The target is a GIY-YIG domain-containing protein.

Target sequence: MTINNQKSLNNELCKIKNKPPTWSLYIVQTRFGHWYTGITVDVARRIATHQAGKGAKNLKGKGPLMLIHQQQVGTKSDASKLEYAIKKLPRAKKEAYVAAFKEGVNTAEFVKS

Starting antibody Fv, numbered sequentially along each chain: VH: QVQLVQSGAELKKPGSSVKVSCKASGYTFTDDYMNWVKQAPGQGLEWIGRIDPGDDETHYNQDFKDKATLTVDKSTNTAYMELSSLRSEDTAVYYCARRDNQTLDDWGQGTLVTVSS VL: DIQMTQSPSTLSASVGDRVTITCKASENSGQPLSWYQQKPGKAPKLLIYGTSKLQTGVPSRFSGSGSGTDFTLTISSLQPDDFATYYCGQLHNYSFTFGQGTKVEVK

A model of the two together, with the target as the first chain:
């Protein structure tokens, strides 16, 4: 009997440990005005990592960075799909996406193609 | 530290107008929308509208589009709400609130406007 | 326009009780929901953003959940500081809408 009580307790702990984190999408602007899109479970920490020069190679030496946009997405898979779609948008469409999001407008049409 | 400091209480006669101010500090004024909210005595919260201080673009609750006018002065980091043609049902506490993305994150202390003959 | 209907309108509770407040939207906006707390004579205070995320400084006894049109605020063990009025809120198509409020009062 490594005991029915221990097995039940271990099952509850496993359920707690297996809650997936919520992934966010963010956009930062470099000092040159370029926009970089990324995903993370912690936007503030990820931006700090980029500011310190330890993040994406694209952003090295391009600080200070300005946070332009962030949004909760959900699963890593969903956030990755959104990231890919937004990265393909030309700058004007990225700006329109961000503006629509700030107004609570459905943004699905911006990223379908 | 974000702070929104509103002008003091107003006692007004029916038919007059009032302009409530909201002075912002602790963030970049032009980065976030300024919102206004009405709360009549004993009642809930009612959104009036918002202004983008960056370009003065406004959007109003349909019920307030002929009542409220929102403006900003970027040189003093101050938002204004003017209420016209005041009636007794305009008696309320009016709040300014800074919108961060989709939520009203920081609120002013409220301004009581009383409309009485 | 979206209407937000809270239930119940008034709730009598004792310290230590589990409190549940619901908010129903008249249509599915696809947008997250926020919750606000207001005490008499004070401005509202943001509690929950993104449907389920606690604002900085909010005690962990508060939680939010839901999706689509049905959302819930839960206080796991009511404290004296929690007697207040609670409002849900949502931004949809340029307009921000509040629920009518739920007053949580001493039983």
């Amino acid at each position: 009997m490594t005991i029915n009580n221990q097995k039940s307790l271990n099952n509850e702990l496993c359920k707690i440990k297996n809650k997936p984190p919520t992934w966010s999408l963010y956009i930062v602007q470099t000092r040159f005005g370029h926009w970089y899109t990324g995903i993370t479970v912690d936007v503030a920490r990820r931006i700090a990592t980029h500011q310190a020069g330890k993040g994406a190679k694209n952003l090295k030496g391009k600080g200070p960075l300005m946070l332009i946009h962030q949004q909760q997405v959900g699963t890593k898979s969903d956030a990755s799909k959104l990231e890919y779609a937004i990265k393909k948008l030309p700058r004007a469409k990225k700006e329109a996406y961000v503006a629509a999001f700030k107004e609570g407008v459905n943004t699905a049409e911006f990223v379908k193609s | 530290q974000v702070q929104l400091v509103q002008s003091g209480a107003e006692l007004k006669k029916p038919g007059s107008s009032v302009k409530v101010s909201c002075k912002a500090s602790g963030y970049t004024f032009t980065d976030d929308y300024m919102n206004w909210v009405k709360q009549a005595p004993g009642q809930g919260l009612e959104w009036i509208g918002r202004i983008d201080p960056g370009d003065d673009e406004t959007h109003y609750n349909q019920d307030f589009k002929d009542k409220a006018t929102l403006t900003v002065d970027k040189s003093t980091n101050t938002a204004y709400m003017e209420l016209s043609s005041l009636r007794s049902e305009d008696t309320a506490v009016y709040y300014c609130a800074r919108r961060d993305n989709q939520t009203l994150d920081d609120w002013g202390q409220g301004t009581l406007v009383t409309v009485s003959s | 326009d979206i209407q937000m209907t809270q239930s119940p309108s008034t709730l009598s509770a004792s310290v230590g009780d589990r409190v549940t407040i619901t908010c129903k939207a008249s249509e599915n906006s696809g947008q997250p929901l926020s919750w606000y707390q207001q005490k008499p004579g004070k401005a509202p205070k943001l509690l929950i953003y993104g449907t389920s995320k606690l604002q900085t400084g909010v005690p962990s006894r508060f939680s939010g959940s839901g999706s689509g049109t049905d959302f819930t605020l839960t206080i796991s063990s009511l404290q004296p500081d929690d007697f207040a009025t609670y409002y849900c809120g949502q931004l949809h198509n340029y307009s921000f809408t509040f629920g009518q409020g739920t007053k949580v009062e001493v039983k």

All structures and effects on binding described here are computed estimates, and none has been tested by experiment.

The first variant combines heavy-chain Y33F with light-chain G30N+G50R+L91I. The starting Fv cannot be placed reliably on the target, so the old residues have no assignable contacts. The variant outperforms it by a wide margin in silico and becomes the parent sequence. Heavy-chain F33 now rests against target E103. Light-chain I91 lies against target E103 and G104, light-chain R50 meets target Q70, and light-chain N30 grazes target F101. Together they may help seat the end of this target helix between the chains, though no substitution can be credited alone.

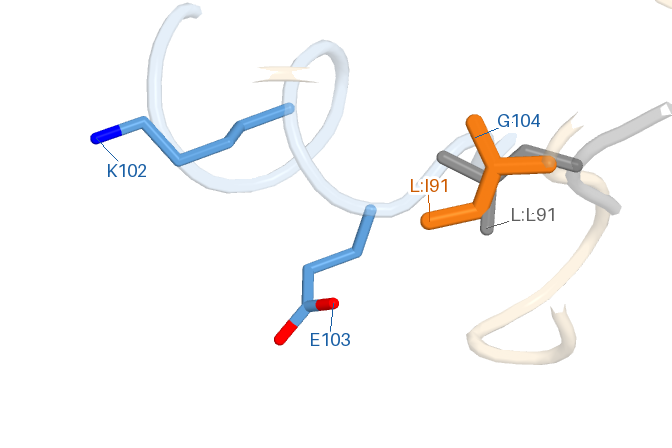
Light-chain L91I beside target K102, E103 and G104, with the old side chain gray, the new one orange and target residues blue. Dashes in these pictures mark polar contacts in a single prediction; the description keeps to bonds found in a majority of the models.

Next come heavy-chain R99L and light-chain R50L+Y94W. Heavy-chain R99, in CDR-H3, forms a salt bridge with target E103. Light-chain R50 contacts target Q70, while light-chain Y94 lies against target E103 and V105 and makes a main-chain hydrogen bond with E103. Predicted affinity falls sharply, and the complex no longer has a dependable arrangement. Leucine cannot pair with a carboxylate, so the lost salt bridge is a plausible cause.

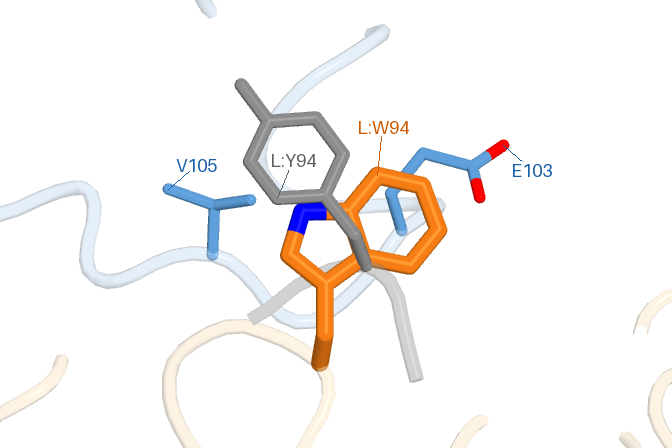
Light-chain Y94W with target E103 and V105.

Heavy-chain N101Q is joined by light-chain R50N+I91N. Heavy-chain N101 only brushes target K102, light-chain R50 leans on target Q70, and light-chain I91 sits against target E103 and G104. This variant is predicted to bind much more weakly, and its position on the target is unresolved. Short, polar asparagines may fail to fill the space that arginine and isoleucine occupied.

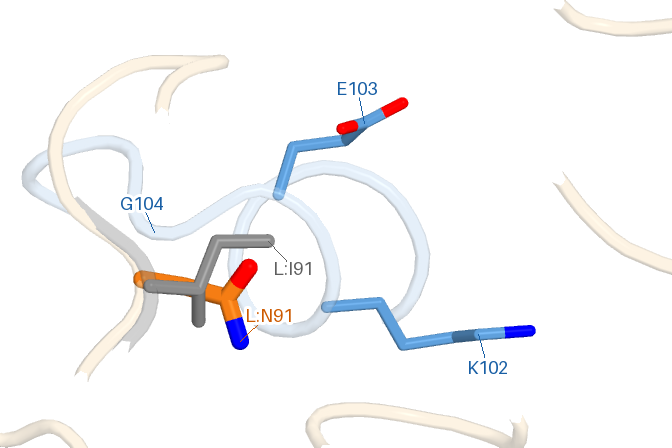
Light-chain I91N near target K102, E103 and G104.

Light-chain Q31F+I91Q+H92Q alters CDR-L1 and CDR-L3. Q31 hydrogen-bonds to the backbone of target F101 and lies against F101 and G104. I91 contacts target E103 and G104, which H92 only skims. The combination badly underperforms in silico, leaving no trustworthy interface. A phenylalanine side chain cannot supply glutamine's hydrogen bond, and a polar group at light-chain 91 may add to the cost.

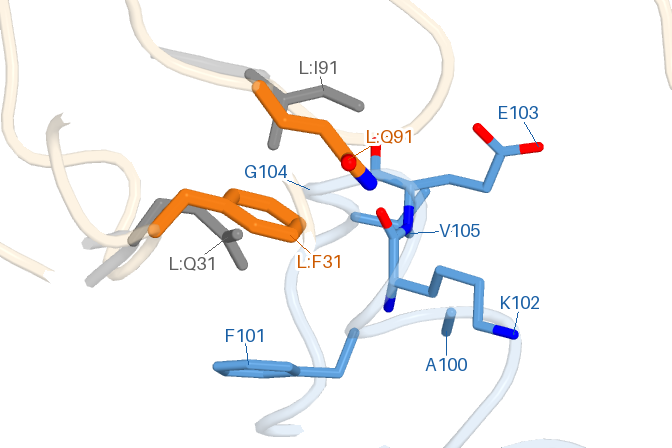
Light-chain I91Q and Q31F overlaid on the parent complex, with target A100 through V105.

Heavy-chain F33R+R99D+N101Q replaces the ring resting on target E103, the arginine salt-bridged to it, and the asparagine at the edge of target K102. A steep fall in predicted affinity follows, and the Fv cannot be positioned with certainty. Aspartate at 99 would put like charges together, and the new arginine at 33 apparently does not compensate.

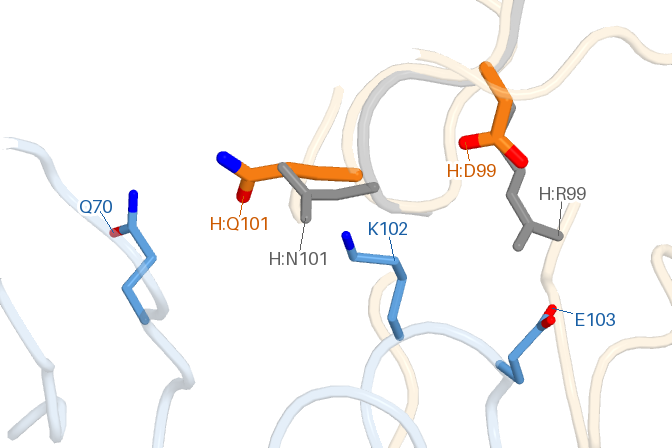
Heavy-chain N101Q and R99D overlaid on the parent complex, with target Q70, K102 and E103.

Heavy-chain D56G+T103S+L104F changes one CDR-H2 residue and two in CDR-H3, none of which touches the target consistently. Predicted affinity rises, and all three substitutions enter the parent sequence. The new residues also stay off the target, so contacts do not explain the gain. An indirect effect on loop shape, or the removal of a negative charge, is possible.

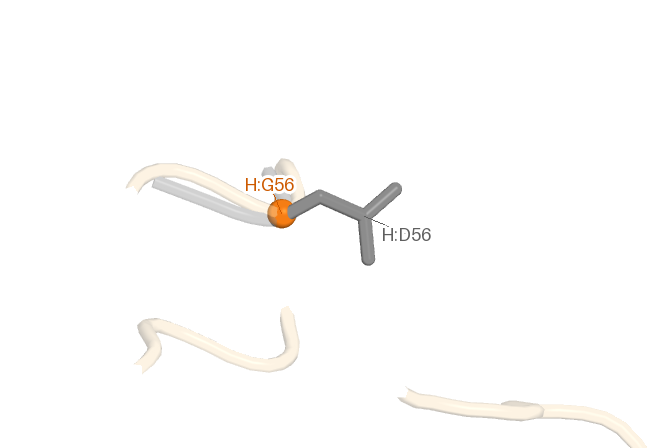
Heavy-chain D56G, with no target residue close enough to be shown.

The following variant pairs heavy-chain R50N+H59K with light-chain Q31A+I91Y. Heavy-chain R50 makes its own salt bridge to target E103, which heavy-chain H59 just reaches. Light-chain Q31 bonds to the target F101 backbone, and light-chain I91 abuts target E103 and G104. The variant is predicted to bind far more weakly and lacks a well-defined binding mode. It gives up both a charge pair and a hydrogen bond, and tyrosine may crowd the space at light-chain 91.

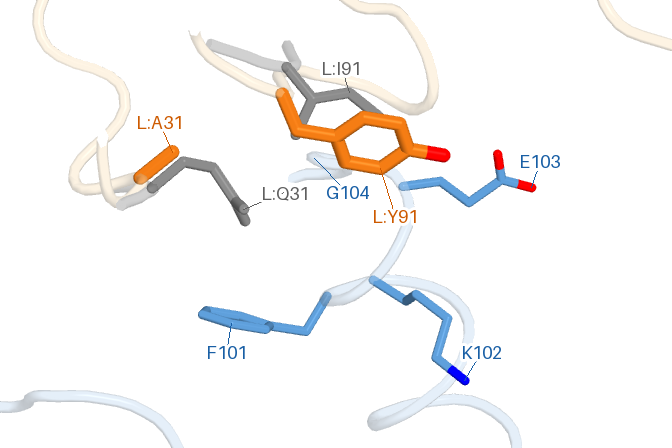
Light-chain Q31A and I91Y superimposed on the parent complex, with target F101 through G104.

Heavy-chain R99W with light-chain N93L+Y94Q affects the salt bridge from R99 to target E103 and the CDR-L3 residues whose main chain bonds to the target's, N93 with G104 and Y94 with E103. In silico it underperforms heavily, with no reliable placement. Main-chain bonds can in principle survive substitution, so the likelier costs are the missing positive charge and the loss of the ring against target E103 and V105.

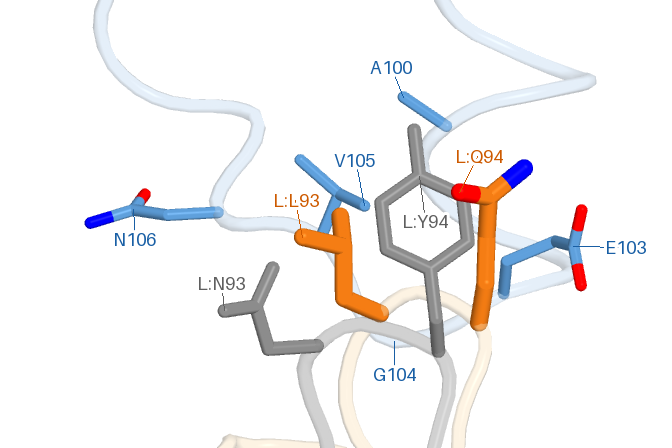
Light-chain Y94Q and N93L superimposed on the parent complex, with target A100 and E103 through N106.

In heavy-chain Q102F with light-chain H92Y+N93Y+Y94N, two of the old residues make only glancing contacts, heavy-chain Q102 with target F101 and K102, and light-chain H92 with target E103 and G104. Light-chain N93 and Y94 pair with the target backbone. Predicted affinity drops substantially, and the interface becomes uncertain. Rewriting three consecutive CDR-L3 residues may distort the loop that makes this pairing.

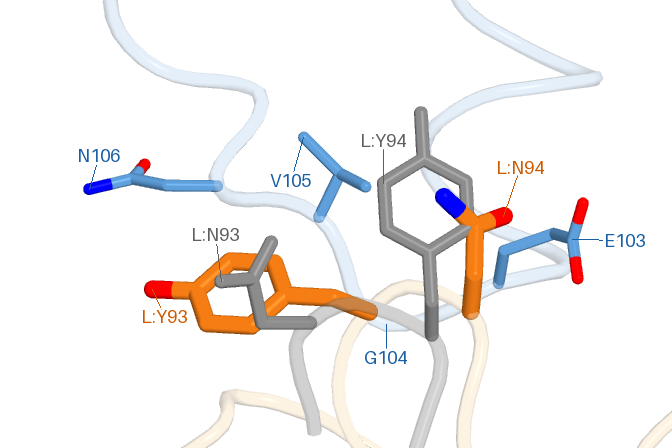
Light-chain N93Y and Y94N placed on the parent complex, with target E103 through N106.

Heavy-chain F33Y restores the starting residue, alongside light-chain I91A+Y94F. All three old side chains border target E103, with light-chain I91 also reaching target G104 and light-chain Y94 reaching target V105. The result is predicted to bind much more weakly than the parent sequence, and no convincing complex emerges. Alanine may leave a gap at light-chain 91, although the added and removed hydroxyls could also matter.

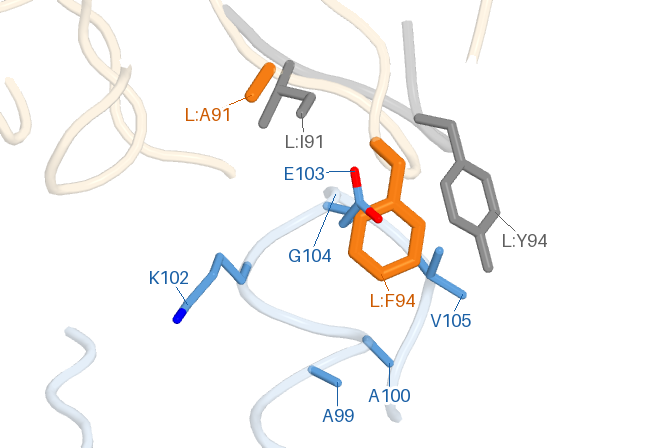
Light-chain Y94F and I91A placed on the parent complex, with target A99, A100 and K102 through V105.

Heavy-chain F33Y+G56D+N101D and light-chain I91L return three positions to their starting residues and add an aspartate in CDR-H3. Heavy-chain F33 and light-chain I91 flank target E103, heavy-chain N101 brushes target K102, and heavy-chain G56 lies away from the interface. The variant underperforms by a large margin in silico and cannot be placed securely. Undoing parts of both earlier gains may be responsible, as may extra negative charge on a surface that receives a glutamate.

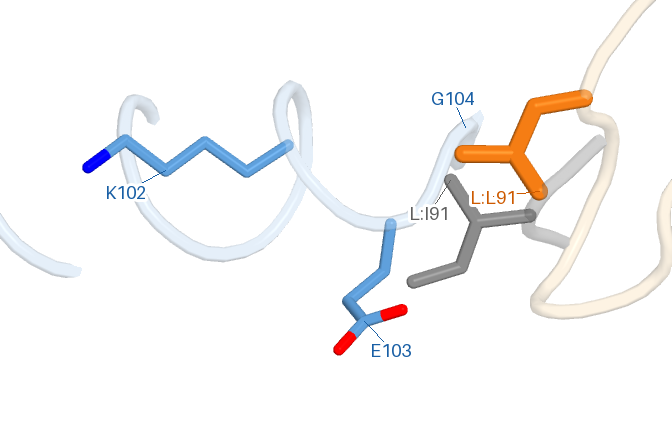
Light-chain I91L next to target K102, E103 and G104.

Another variant carries heavy-chain F33H+R50N and light-chain N93E+Y94W. Heavy-chain F33 rests on target E103 and heavy-chain R50 pairs with its charge, while light-chain N93 and Y94 bond to the main chain of target G104 and E103. Predicted affinity falls a long way, and the orientation of the Fv is left undetermined. Removing an arginine while adding a glutamate probably makes the site less welcoming to target E103.

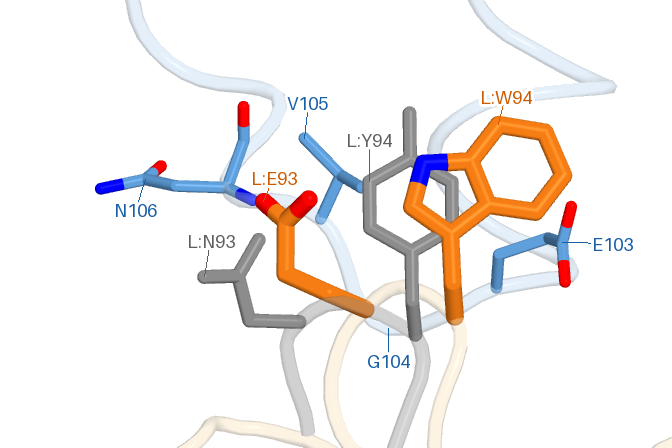
Light-chain Y94W and N93E overlaid on the parent complex, with target E103 through N106.

Heavy-chain G54K+E57K and light-chain S52T fall in CDR-H2 and CDR-L2, at positions with no persistent target contact. This variant is predicted to bind more tightly and is carried forward as the parent sequence. The new side chains do not engage the target either, but heavy-chain Q102 gains a hydrogen bond to the backbone of target F101. A more positive CDR-H2 could help attract target E103, though the contacts do not show how these substitutions act.

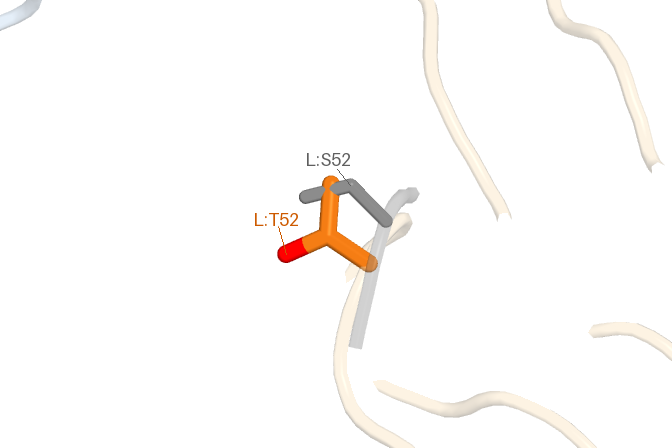
Light-chain S52T, with no target residue near enough to appear.

Heavy-chain N101S+Q102I is combined with light-chain Q31I+H92V. Both glutamines lie against target F101 and hydrogen-bond to its backbone, whereas heavy-chain N101 and light-chain H92 make only marginal contacts. Predicted affinity declines steeply, and there is no credible arrangement to inspect. Isoleucine offers nonpolar surface but no side-chain hydrogen bond, which suggests that the glutamine amides matter at this helix end.

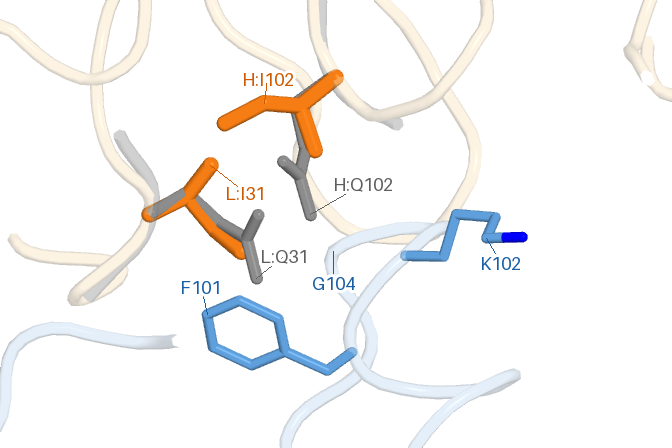
Light-chain Q31I and heavy-chain Q102I overlaid on the parent complex, with target F101, K102 and G104.

Heavy-chain F33L+R99N with light-chain Y94H changes three neighbors of target E103: the phenylalanine against it, a salt-bridging arginine and the tyrosine bonded to its backbone. The variant strongly underperforms in silico. Light-chain H94 keeps the main-chain bond and the contacts with target E103 and V105, and heavy-chain Q102 now leans on target K102. However, heavy-chain N99 no longer holds the target, and heavy-chain L33 only grazes target K102 and E103. The deficit therefore seems to come from the looser heavy-chain grip on the glutamate.

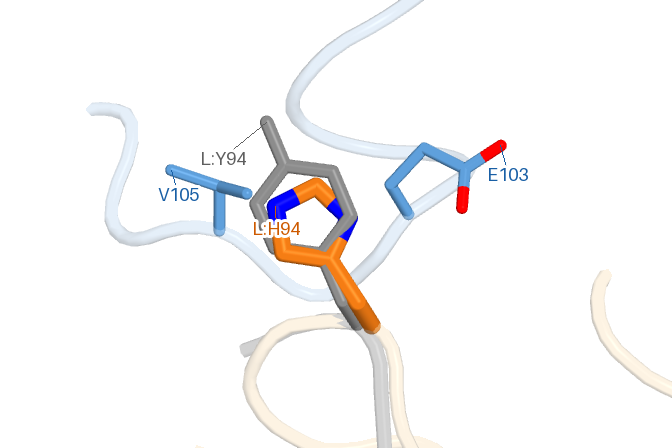
Light-chain Y94H with target E103 and V105.

Heavy-chain F33Y+R99T and light-chain R50G+I91F replace the contacts of heavy-chain F33, heavy-chain R99 and light-chain I91 with target E103, and that of light-chain R50 with target Q70. The variant is predicted to bind far more weakly, and the Fv shifts on the target. Heavy-chain T99 makes no lasting contact, light-chain F91 keeps only target G104, light-chain G50 skims target Q72, and light-chain Y94 loses its main-chain bond. New hydrogen bonds run from heavy-chain Y33 and R50 to target E103, and from light-chain N28 and Q31 to target N106 and V105. They apparently cannot make up for the lost salt bridge and backbone pairing.

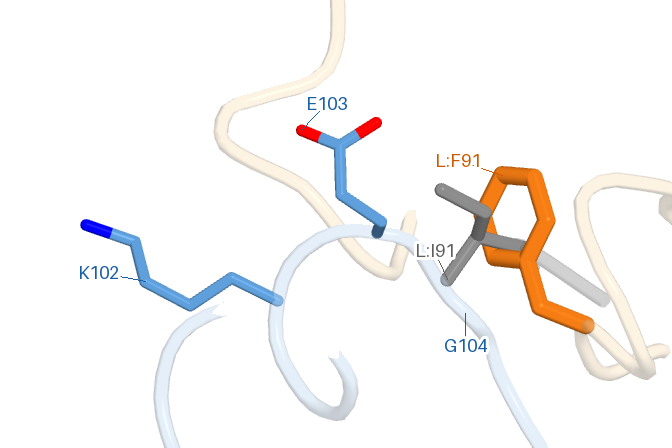
Light-chain I91F beside target K102, E103 and G104.

Heavy-chain F33W comes with light-chain I91L+N93G. Heavy-chain F33 and light-chain I91 both press on target E103, and light-chain N93 makes a main-chain bond with target G104. Predicted affinity falls markedly. Light-chain G93 preserves that bond, but heavy-chain W33 only brushes target E103, light-chain L91 retains just target G104, and heavy-chain Q102 loses its bond to target F101. Light-chain N28, Q31 and T51 gain contacts with target N106, V105 and Q72, respectively. A poorer fit around the glutamate probably outweighs these additions.

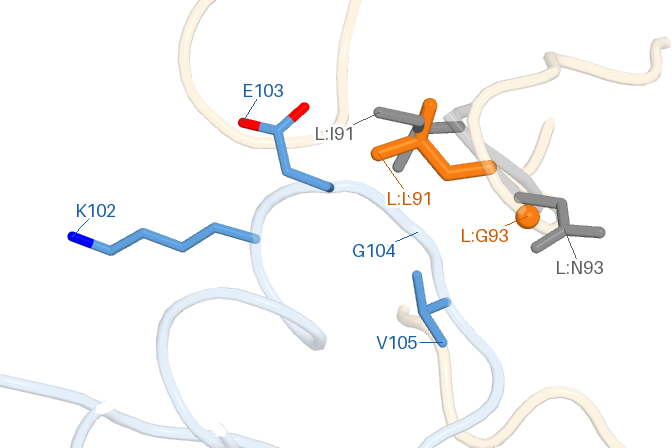
Light-chain I91L and N93G with target K102 through V105.

The best design overall carries heavy-chain Y33F+G54K+D56G+E57K+T103S+L104F and light-chain G30N+G50R+S52T+L91I. It far outperforms the starting Fv in silico, although its modeled interface is only moderately certain.

Final sequence: VH: QVQLVQSGAELKKPGSSVKVSCKASGYTFTDDFMNWVKQAPGQGLEWIGRIDPKDGKTHYNQDFKDKATLTVDKSTNTAYMELSSLRSEDTAVYYCARRDNQSFDDWGQGTLVTVSS VL: DIQMTQSPSTLSASVGDRVTITCKASENSNQPLSWYQQKPGKAPKLLIYRTTKLQTGVPSRFSGSGSGTDFTLTISSLQPDDFATYYCGQIHNYSFTFGQGTKVEVK

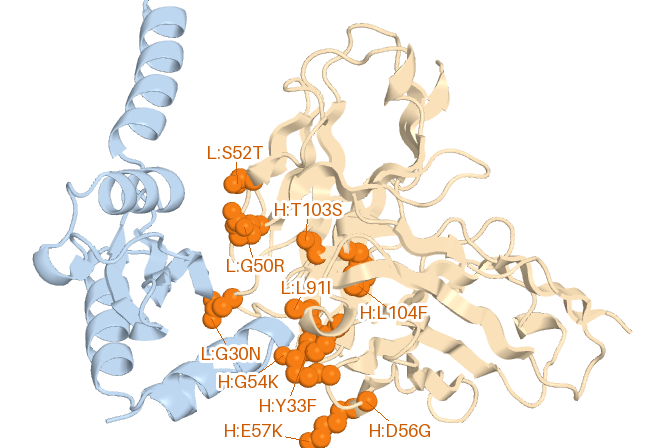
The final complex, with the target pale blue, the Fv pale orange and side chains that differ from the start as orange spheres.

The predictions favor a binder built around target E103, at the end of a helix, and the adjoining G104 and V105 loop. Arginines at heavy-chain 50 and 99 meet the glutamate's charge, while phenylalanine at heavy-chain 33 and isoleucine at light-chain 91 fit closely against it. Light-chain 93 and 94 pair with the target backbone, with a ring at 94, preferably tyrosine, covering target V105. Target F101 is served by hydrogen-bonding glutamines at light-chain 31 and heavy-chain 102 and by contact with light-chain P32, while light-chain R50 reaches target Q70.

The models argue against removing either heavy-chain arginine, adding acidic residues near target E103, making those glutamines nonpolar, or changing the side-chain shape at heavy-chain 33 and light-chain 91. Once the interface forms, further predicted gains come from positions outside it, including substitutions that make CDR-H2 more positive. Every variant changes several residues at once, so these preferences are inferred from combinations.